Scientist: The target is a cyanovirin-N domain-containing protein from Rhizoctonia solani, possibly a single domain of it: MPDLRSFDTCQNMRIKQYNWLVATTTTHSGQEAESEIDLNEFIGMGGVKAYWGGRNLSLFSTHLRMDGTVLQFTMVKMSGPKYDPIIEYEDGSINLKEHIWVDHEGKLVYVS

The starting binder is an antibody Fv, with heavy and light chains each numbered sequentially: VH: QVQLVQSGAEVKKPGASVKVSCKASGYTFSYYNYSWVRQAPGQGLEWMGVINPRGITRYAQKLQGRVTMTTDTSTSTAYMELRSLRSDDTAVYYCARVYDYALDVWGQGTTVTVSS VL: DIQMTQSPSSLSASVGDRVTITCRASEDIIFFLSWYQQKPGKAPKLLIYATDKLETGVPSRFSGSGSGTDFTLTISSLQPEDFATYYCQQDFSDLTFGQGTKLEIK

The two are predicted to dock like this:
């Protein structure tokens, strides 16, 4: 991998405006930068699970929040009759260090 | 009965805007996302975008900057507005409810004709 | 965007025939694939969602299969009311439809 740094080198990981991951990153030389990346561009939802390579995560979930490198979220689970479903809320997570890296300039990047 | 009922047909000139309404009944409107799909005469289905119950939207890239989708939970109504109309925007416009990543309930369609 | 390519674009068949329509995604969509039927002048109607789940009220002669990038809709014994255009659709990414398959009476 050319000069990519692990996401776990970042600090102050948080979610802004429902779907934006924001973090304090470092450049290759160690200088601090702020970077953000739109999670809706590469994470989707299906059933009760998040998937890399999909899109529109925040359209199908709520309360996106960071715990270290782990994205946590709450999703609506529907069951029973389609006309009057039983609504339940279920928490899920996906570790962003699986596919989020920091480039030479300190920018957050998605690598498939 | 679960249904989506759309506003009536529109005839517009190039450069105008159109706003189509989609009223839901028979279920809890605010549990679902709503997609808009259009179909030009003799052509296939084209996705335009989606809106969730919190007002978060995603638009097809081709239409970015020309389309706005909104909802009004108090009237159980979804709206789609398309601006700067062109003759190739002539189509039937559908709203559809999203269930399990599919479009399970469709409106009857709204014909929009753009002609000079 | 994920392109959905249907085959064939059109076909003719007789009542009672077994019909197979295929749909190929340009990227892995896991199982996020739906099938729709559309008759002239009407809105599309959902037949199959999540690859192989039959929508309520859809006859059991309709079935879906596949995974990843290759998916199939099968009509086991064609009926007169099945002559229509069929679309596949993915929603793993931004939603896209296949170009459609027109099924006509032979």
């Amino acid at each position: 991998m050319p000069d990519l740094r692990s996401f776990d080198t970042c600090q102050n990981m948080r979610i802004k405006q429902y779907n934006w991951l924001v973090a304090t990153t470092t450049t290759h030389s160690g200088q601090e930068a702020e970077s953000e990346i739109d999670l809706n561009e590469f994470i989707g939802m299906g059933g009760v699970k998040a998937y890399w390579g999909g899109r529109n995560l925040s359209l199908f979930s709520t309360h996106l929040r960071m715990d270290g490198t782990v994205l946590q979220f709450t999703m609506v689970k529907m069951s029973g009759p389609k006309y009057d479903p039983i609504i339940e809320y279920e928490d899920g997570s996906i570790n962003l260090k699986e596919h989020i890296w920091v480039d030479h300039e300190g920018k957050l990047v998605y690598v498939s | 009965q679960v249904q989506l009922v759309q506003s009536g047909a529109e005839v517009k000139k190039p450069g105008a805007s159109v706003k189509v309404s989609c009223k839901a009944s028979g279920y809890t409107f605010s549990y679902y996302n709503y997609s808009w799909v259009r179909q030009a005469p003799g052509q296939g289905l084209e996705w335009m975008g989606v809106i969730n119950p919190r007002g978060i939207t995603r638009y097809a890239q081709k239409l970015q900057g020309r389309v706005t989708m909104t909802t009004d939970t108090s009237t159980s109504t979804a709206y789609m507005e398309l601006r700067s109309l062109r003759s190739d925007d002539t189509a039937v416009y559908y709203c559809a409810r999203v269930y399990d990543y599919a479009l399970d309930v469709w409106g009857q369609g709204t014909t929009v004709t753009v002609s000079s | 965007d994920i392109q959905m390519t249907q085959s064939p674009s059109s076909l003719s068949a007789s009542v009672g025939d077994r019909v197979t329509i295929t749909c190929r995604a340009s990227e892995d969509i896991i199982f996020f694939l739906s099938w729709y039927q559309q008759k002239p002048g009407k809105a599309p109607k959902l037949l199959i969602y999540a690859t192989d789940k039959l929508e309520t009220g859809v006859p059991s002669r309709f079935s879906g299969s596949g995974s990843g990038t290759d998916f199939t809709l099968t009509i086991s014994s064609l009926q007169p009311e099945d002559f229509a255009t069929y679309y596949c659709q993915q929603d793993f990414s931004d939603l896209t439809f296949g170009q459609g398959t027109k099924l006509e009476i032979k």

Where does it sit?

Colleague: Across target Leu59 and Phe60, the stretch from Met45 to Asn56, and a flank bearing Met78, Lys82 and Tyr83. All structures and binding effects here are a model's plausible guesses, not measurements. Each design builds on the best so far, called the reference, and is compared with it.

Scientist: Explain briefly how heavy Gly26Gln + light Phe32Trp + light Phe92Leu changes binding.

Colleague: It sharply erodes predicted binding, and no reliable pose emerges. In the reference, both phenylalanines lie against target Tyr51, and light Phe92 also covers target Gly53 and Gly54. Reshaping that aromatic patch may be costly, but no mutation can be singled out.

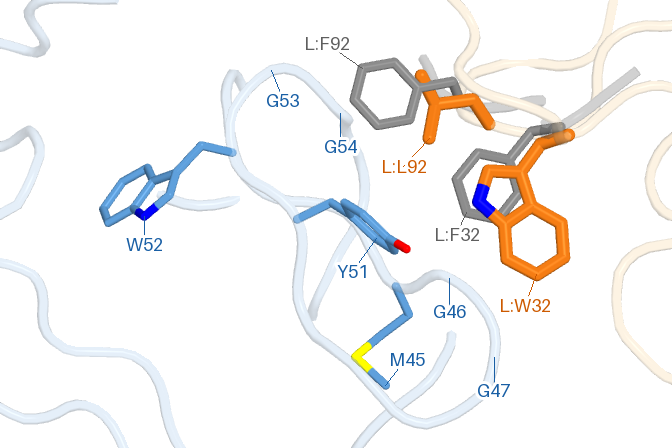
Light Phe92Leu and Phe32Trp, old side chains gray and new ones orange, with target residues including Met45, Tyr51 and Gly54 in blue. Only one of the repeated predictions is pictured each time, with dashes for its possible hydrogen bonds; only those that persist from model to model count as bonds in the text.

Scientist: Is heavy Gly26Leu + heavy Val50Tyr + heavy Asp104Glu a help, a hindrance, or neither?

Colleague: A predicted hindrance. Heavy Leu26 gains packing against target Tyr83, and heavy Tyr50 against target Leu59 and Phe60. However, heavy Glu104 loses the aspartate's salt bridge to target Lys82 despite keeping its charge, which may outweigh those gains.

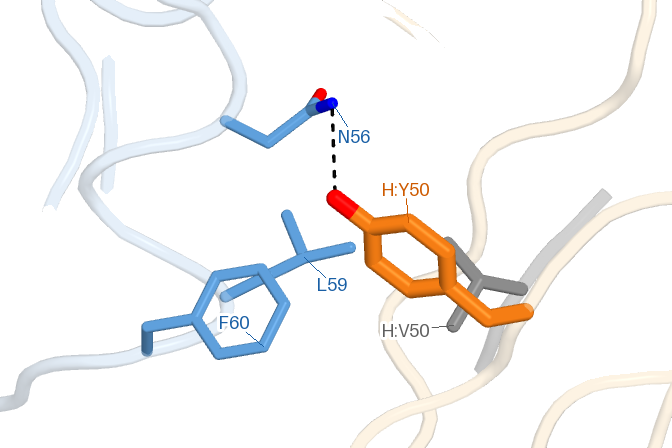
Heavy Val50Tyr with target Asn56, Leu59 and Phe60.

Scientist: What's heavy Ile56Val + light Phe92Asp likely to do to binding?

Colleague: Likely diminish it greatly, and the binder cannot be placed with confidence. Valine shortens a side chain resting on target Tyr18 and Leu59, while aspartate puts a charge where a ring meets target Tyr51. Either could spoil nonpolar packing.

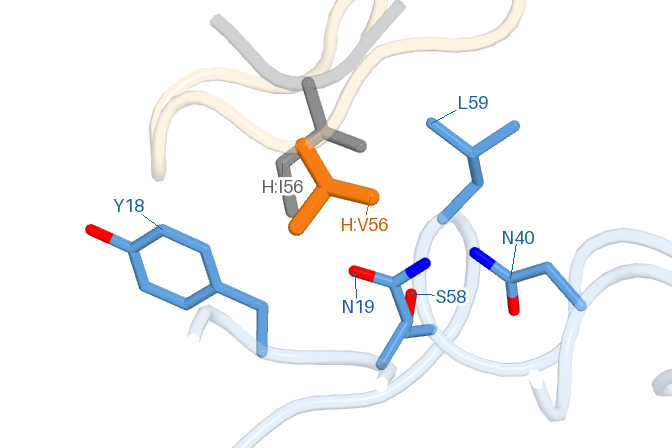
Heavy Ile56Val with target Tyr18, Ser58 and Leu59.

Scientist: How does heavy Tyr32Arg + heavy Val50Phe + light Phe32Leu change binding?

Colleague: It boosts predicted binding and becomes the reference. Heavy Phe50 presses against target Leu59 and Phe60, a hydrophobic patch that valine hardly reaches. Heavy Arg32 keeps the contact with target Met78 and adds a hydrogen bond to the target's Lys82 backbone. Light Leu32 retains target Gly46 but gives up Met45 and Tyr51. The gain belongs to the combination.

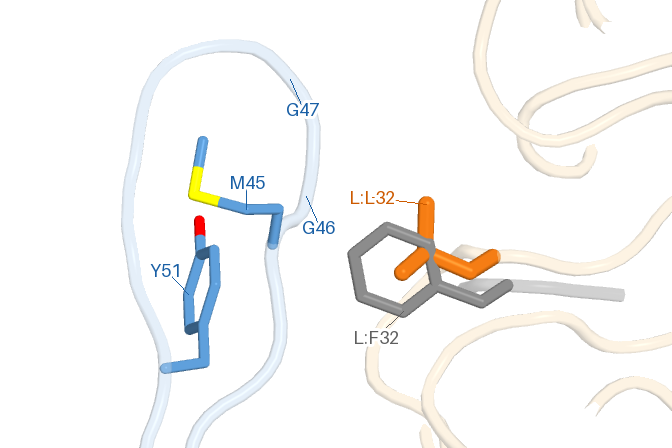
Light Phe32Leu with target Met45, Gly46, Gly47 and Tyr51.

Scientist: Your verdict on heavy Arg54His + heavy Arg58Lys + light Asp91Tyr?

Colleague: A major hindrance in the model, with no dependable pose. In the reference, heavy Arg54 hydrogen-bonds to target Ser58 and Thr62, heavy Arg58 forms a salt bridge with target Glu41, and light Asp91 grazes target Phe60. The arginines' replacements may fall short, or tyrosine may crowd the site.

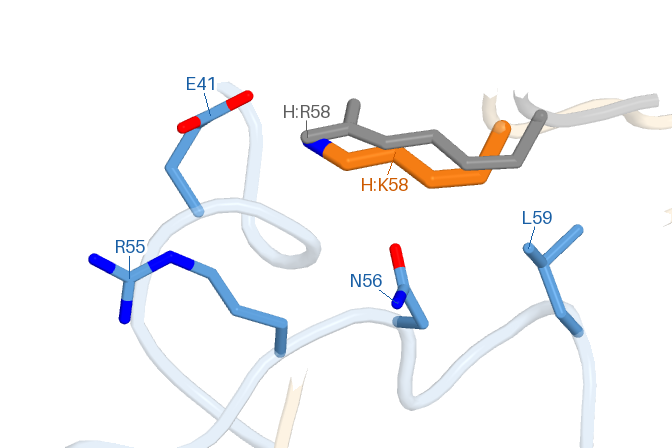
Heavy Arg58Lys with target Glu41, Arg55, Asn56 and Leu59.

Scientist: What's light Phe31Tyr likely to do?

Colleague: It is expected to enhance binding, and is carried forward. This CDR-L1 ring stays against target Gly46 and leaves Tyr51, while gaining hydrogen bonds to the backbone of Gly46 and Gly47. Glycines leave their backbone accessible, which probably suits the added hydroxyl.

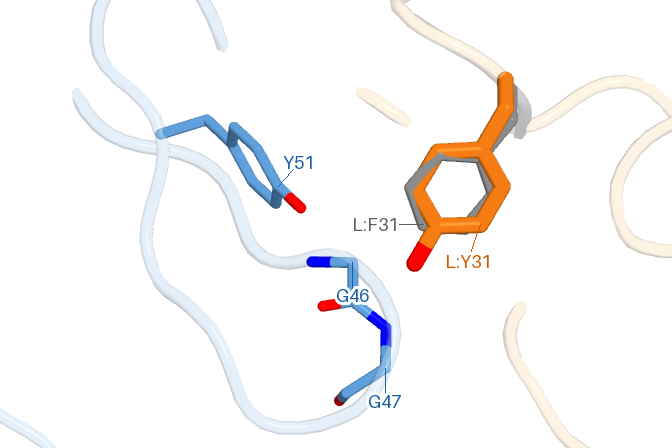
Light Phe31Tyr with target Gly46, Gly47 and Tyr51.

Scientist: Explain what light Tyr31Thr does to binding.

Colleague: It erodes predicted binding, so tyrosine stays. The packing and hydrogen bonds at target Gly46 and Gly47 disappear. Threonine also has a hydroxyl, but presumably holds it too far away.

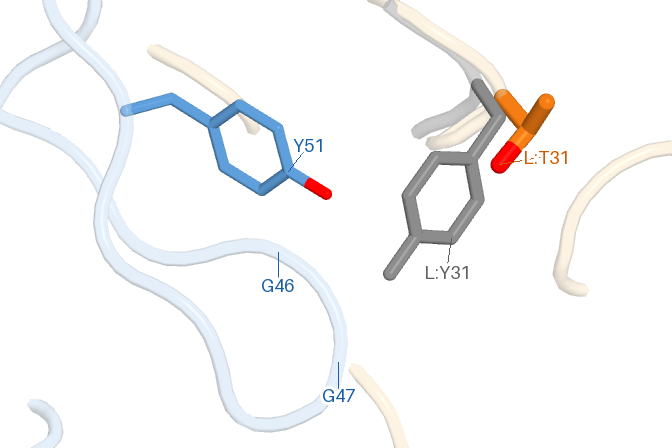
Light Tyr31Thr with target Gly46, Gly47 and Tyr51.

Scientist: Does heavy Tyr101Met + light Leu32Val + light Ser93Asn help or hinder?

Colleague: It is predicted to hinder severely. The original residues all touch the target: heavy Tyr101 at Met45 through Gly47 and Phe60, light Leu32 at Gly46, and light Ser93 at Arg55. The new pose is too uncertain to show which change matters.

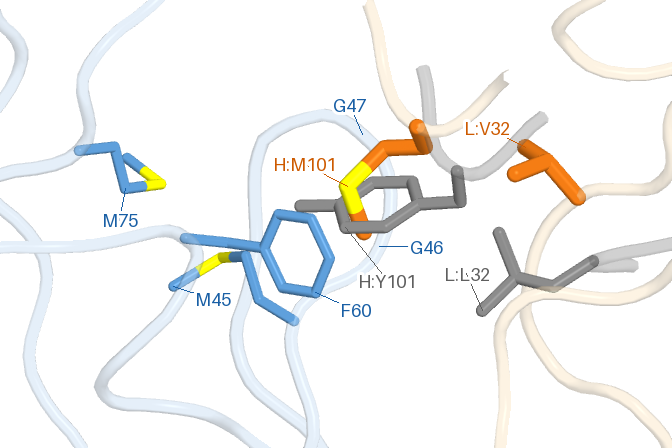
Heavy Tyr101Met and light Leu32Val with target Met45, Gly46, Gly47 and Phe60.

Scientist: What should I expect from heavy Asn33Ile?

Colleague: Likely nothing, by the prediction, so the reference stands. Isoleucine in CDR-H1 settles against target Phe60, which asparagine only brushes, but the added contact brings no clear benefit.

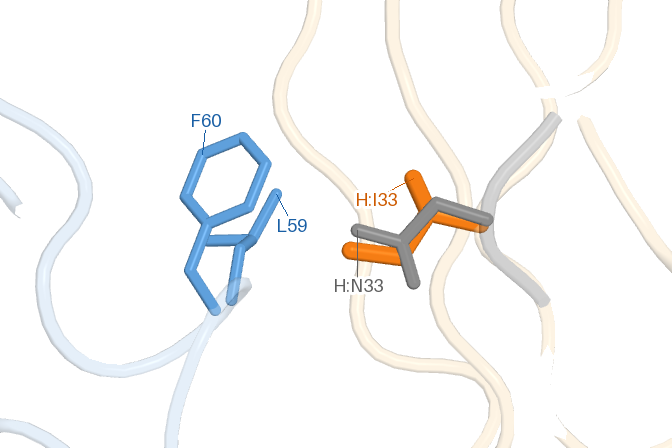
Heavy Asn33Ile with target Leu59 and Phe60.

Scientist: How does heavy Tyr101Asn change binding?

Colleague: It leaves predicted binding about as is, and is not adopted. The CDR-H3 ring's broad packing goes, as does its hydrogen bond to target Gly47. Asparagine bonds to the target's Met45 backbone instead. That may compensate, though the contacts don't fully explain the tolerance.

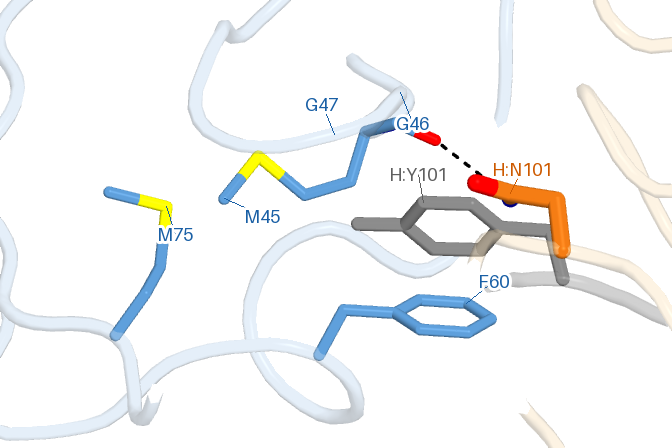
Heavy Tyr101Asn with target Met45, Gly46, Gly47 and Phe60.

Scientist: Your verdict on heavy Tyr27Asn?

Colleague: A predicted help, and the new reference. Tyrosine skims target Tyr83, while asparagine also lightly meets Asp84 and Pro85. Nearby, heavy Gln1, Thr28 and Tyr31 gain packing against target Tyr83, Pro85 and Met78, respectively. The smaller residue may let CDR-H1 settle closer.

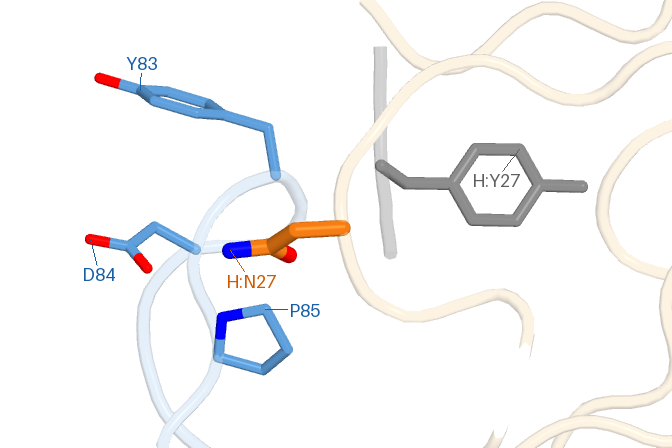
Heavy Tyr27Asn with target Tyr83, Asp84 and Pro85.

Scientist: What's light Tyr31Leu likely to do?

Colleague: Diminish binding greatly, the model suggests. Leucine keeps no lasting contact, losing tyrosine's packing at target Gly46 and its bond to the Gly47 backbone. Hydrophobicity alone seems insufficient here.

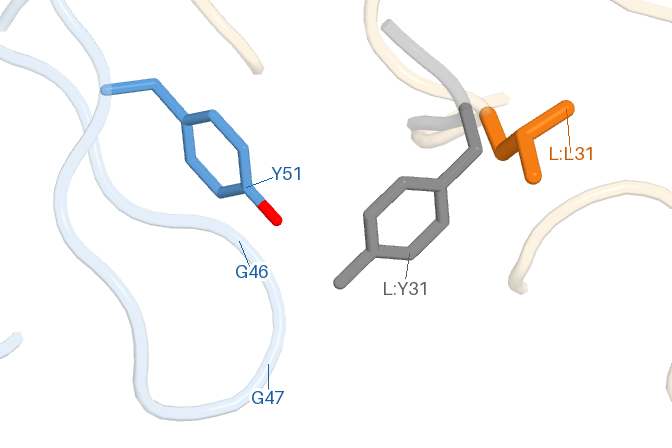
Light Tyr31Leu with target Gly46, Gly47 and Tyr51.

Scientist: Briefly, how does light Ser93Gly affect binding?

Colleague: It leaves modelled binding much the same, so the reference holds. Serine rests against target Arg55, whereas glycine only grazes Arg55 and Asn56. Light Asp94 also loses its salt bridge to target Arg55, apparently at little net cost.

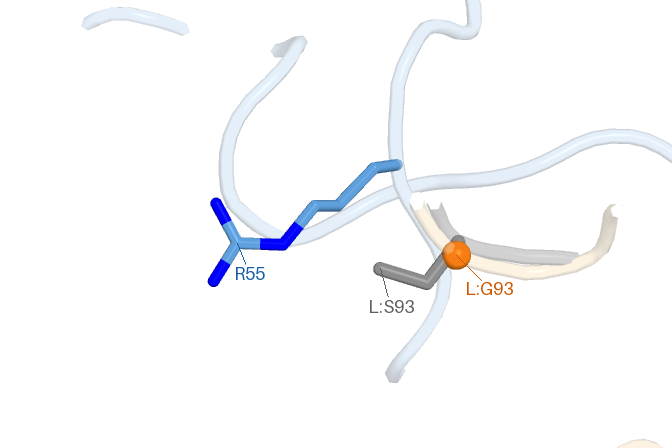
Light Ser93Gly with target Arg55.

Scientist: Is heavy Arg54Tyr + heavy Tyr99Asn + heavy Asp104Gly a help, a hindrance, or neither?

Colleague: A large predicted hindrance, with no trustworthy pose. In the reference, these residues make only glancing contact with target Thr62, Met78 and Lys82, respectively, so direct contacts explain little. Altered loop shape is one possibility.

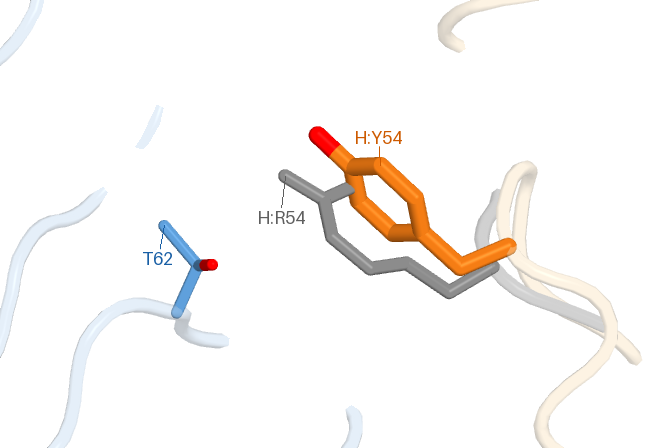
Heavy Arg54Tyr, laid onto the reference's pose, with target Thr62.

Scientist: What's light Asp91Phe + light Ser93Gly likely to do?

Colleague: It is expected to enhance binding, and becomes the reference. Light Phe91 packs against target Phe60, which aspartate scarcely reaches, and heavy Phe50 gains contact with target Asn56. Light Gly93 again loosens contact with target Arg55. Since that mutation alone is neutral, the gain probably comes from replacing a charge with a ring beside a hydrophobic patch.

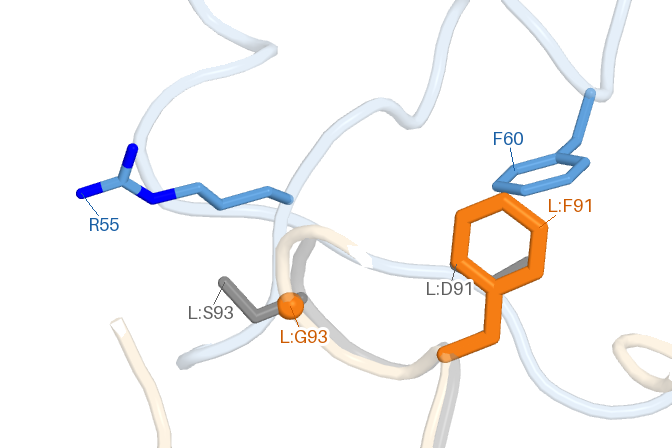
Light Ser93Gly and Asp91Phe with target Arg55 and Phe60.

Scientist: Explain how heavy Arg54His + light Leu32His changes binding.

Colleague: It strongly erodes predicted binding. Heavy position 54 remains marginal to target Thr62. Light His32 keeps target Gly46 and adds a hydrogen bond to the Met45 backbone, while heavy Phe50 loses target Asn56. Burying a polar ring might be costly, but these contacts don't account for so large a drop.

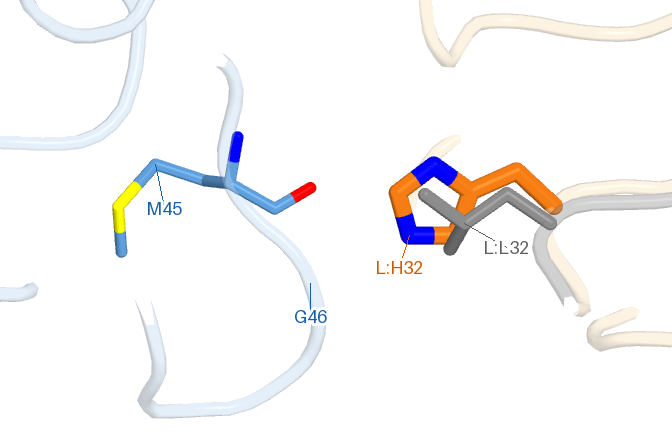
Light Leu32His with target Met45 and Gly46.

Scientist: Your verdict on heavy Arg32Ile?

Colleague: A hindrance, as computed. Arginine lies along target Met78, while isoleucine finds no stable contact. Heavy Tyr99 picks up target Met78 and Lys82, but heavy Phe50 and Tyr101 lose some packing. A short, branched side chain probably lacks the reach of arginine or the original tyrosine.

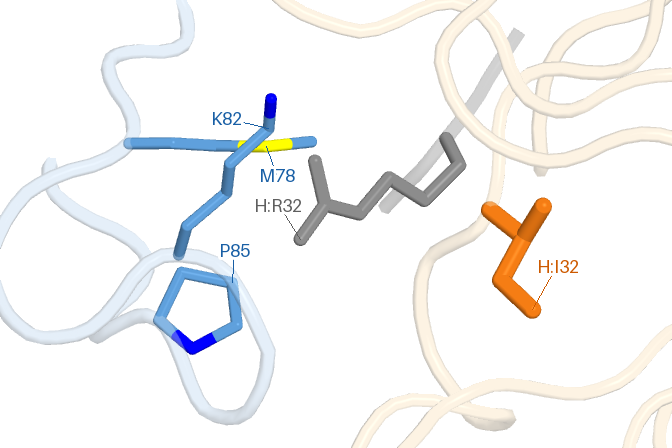
Heavy Arg32Ile with target Met78, Lys82 and Pro85.

Scientist: Which design is best overall?

Colleague: The one combining heavy Tyr27Asn + Tyr32Arg + Val50Phe with light Phe31Tyr + Phe32Leu + Asp91Phe + Ser93Gly. Its predicted binding is far better than the starting design's, and its interface is confidently modelled: VH: QVQLVQSGAEVKKPGASVKVSCKASGNTFSYRNYSWVRQAPGQGLEWMGFINPRGITRYAQKLQGRVTMTTDTSTSTAYMELRSLRSDDTAVYYCARVYDYALDVWGQGTTVTVSS VL: DIQMTQSPSSLSASVGDRVTITCRASEDIIYLLSWYQQKPGKAPKLLIYATDKLETGVPSRFSGSGSGTDFTLTISSLQPEDFATYYCQQFFGDLTFGQGTKLEIK

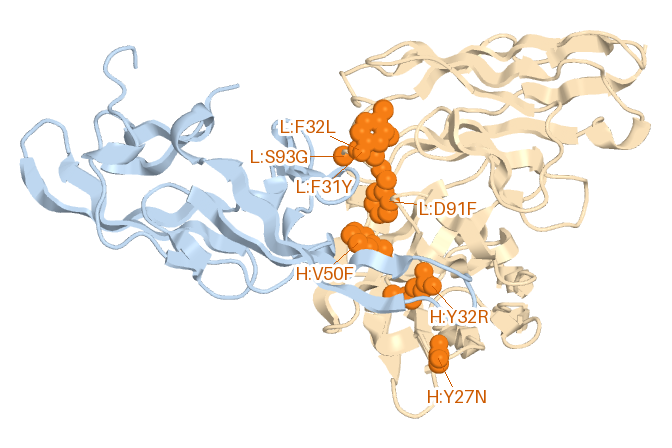
The whole final complex, target pale blue and binder pale orange, with side chains that differ from the start as orange spheres.

Scientist: So what does this target want from a binder?

Colleague: The predictions favor phenylalanines at light 91 and heavy 50 against the target's Leu59 and Phe60 patch, though the evidence for heavy 50 comes only from a combination. They favor tyrosine at light 31, reaching the target backbone at Gly46 and Gly47. Along the target's Met78 to Pro85 flank, they favor a long side chain such as arginine at heavy 32 and a compact asparagine at heavy 27.

Around these, the best design retains light Phe92 on target Tyr51, heavy Ile56 on target Tyr18 and Leu59, and salt bridges to target Glu41, Arg55 and Lys82. Heavy Tyr101 makes broad contact, yet asparagine serves about as well.

The predictions argue against threonine or leucine at light 31 and isoleucine at heavy 32. Combinations that replace light Phe92 or heavy Arg54 also fare very poorly, so both positions deserve caution, although neither is changed alone.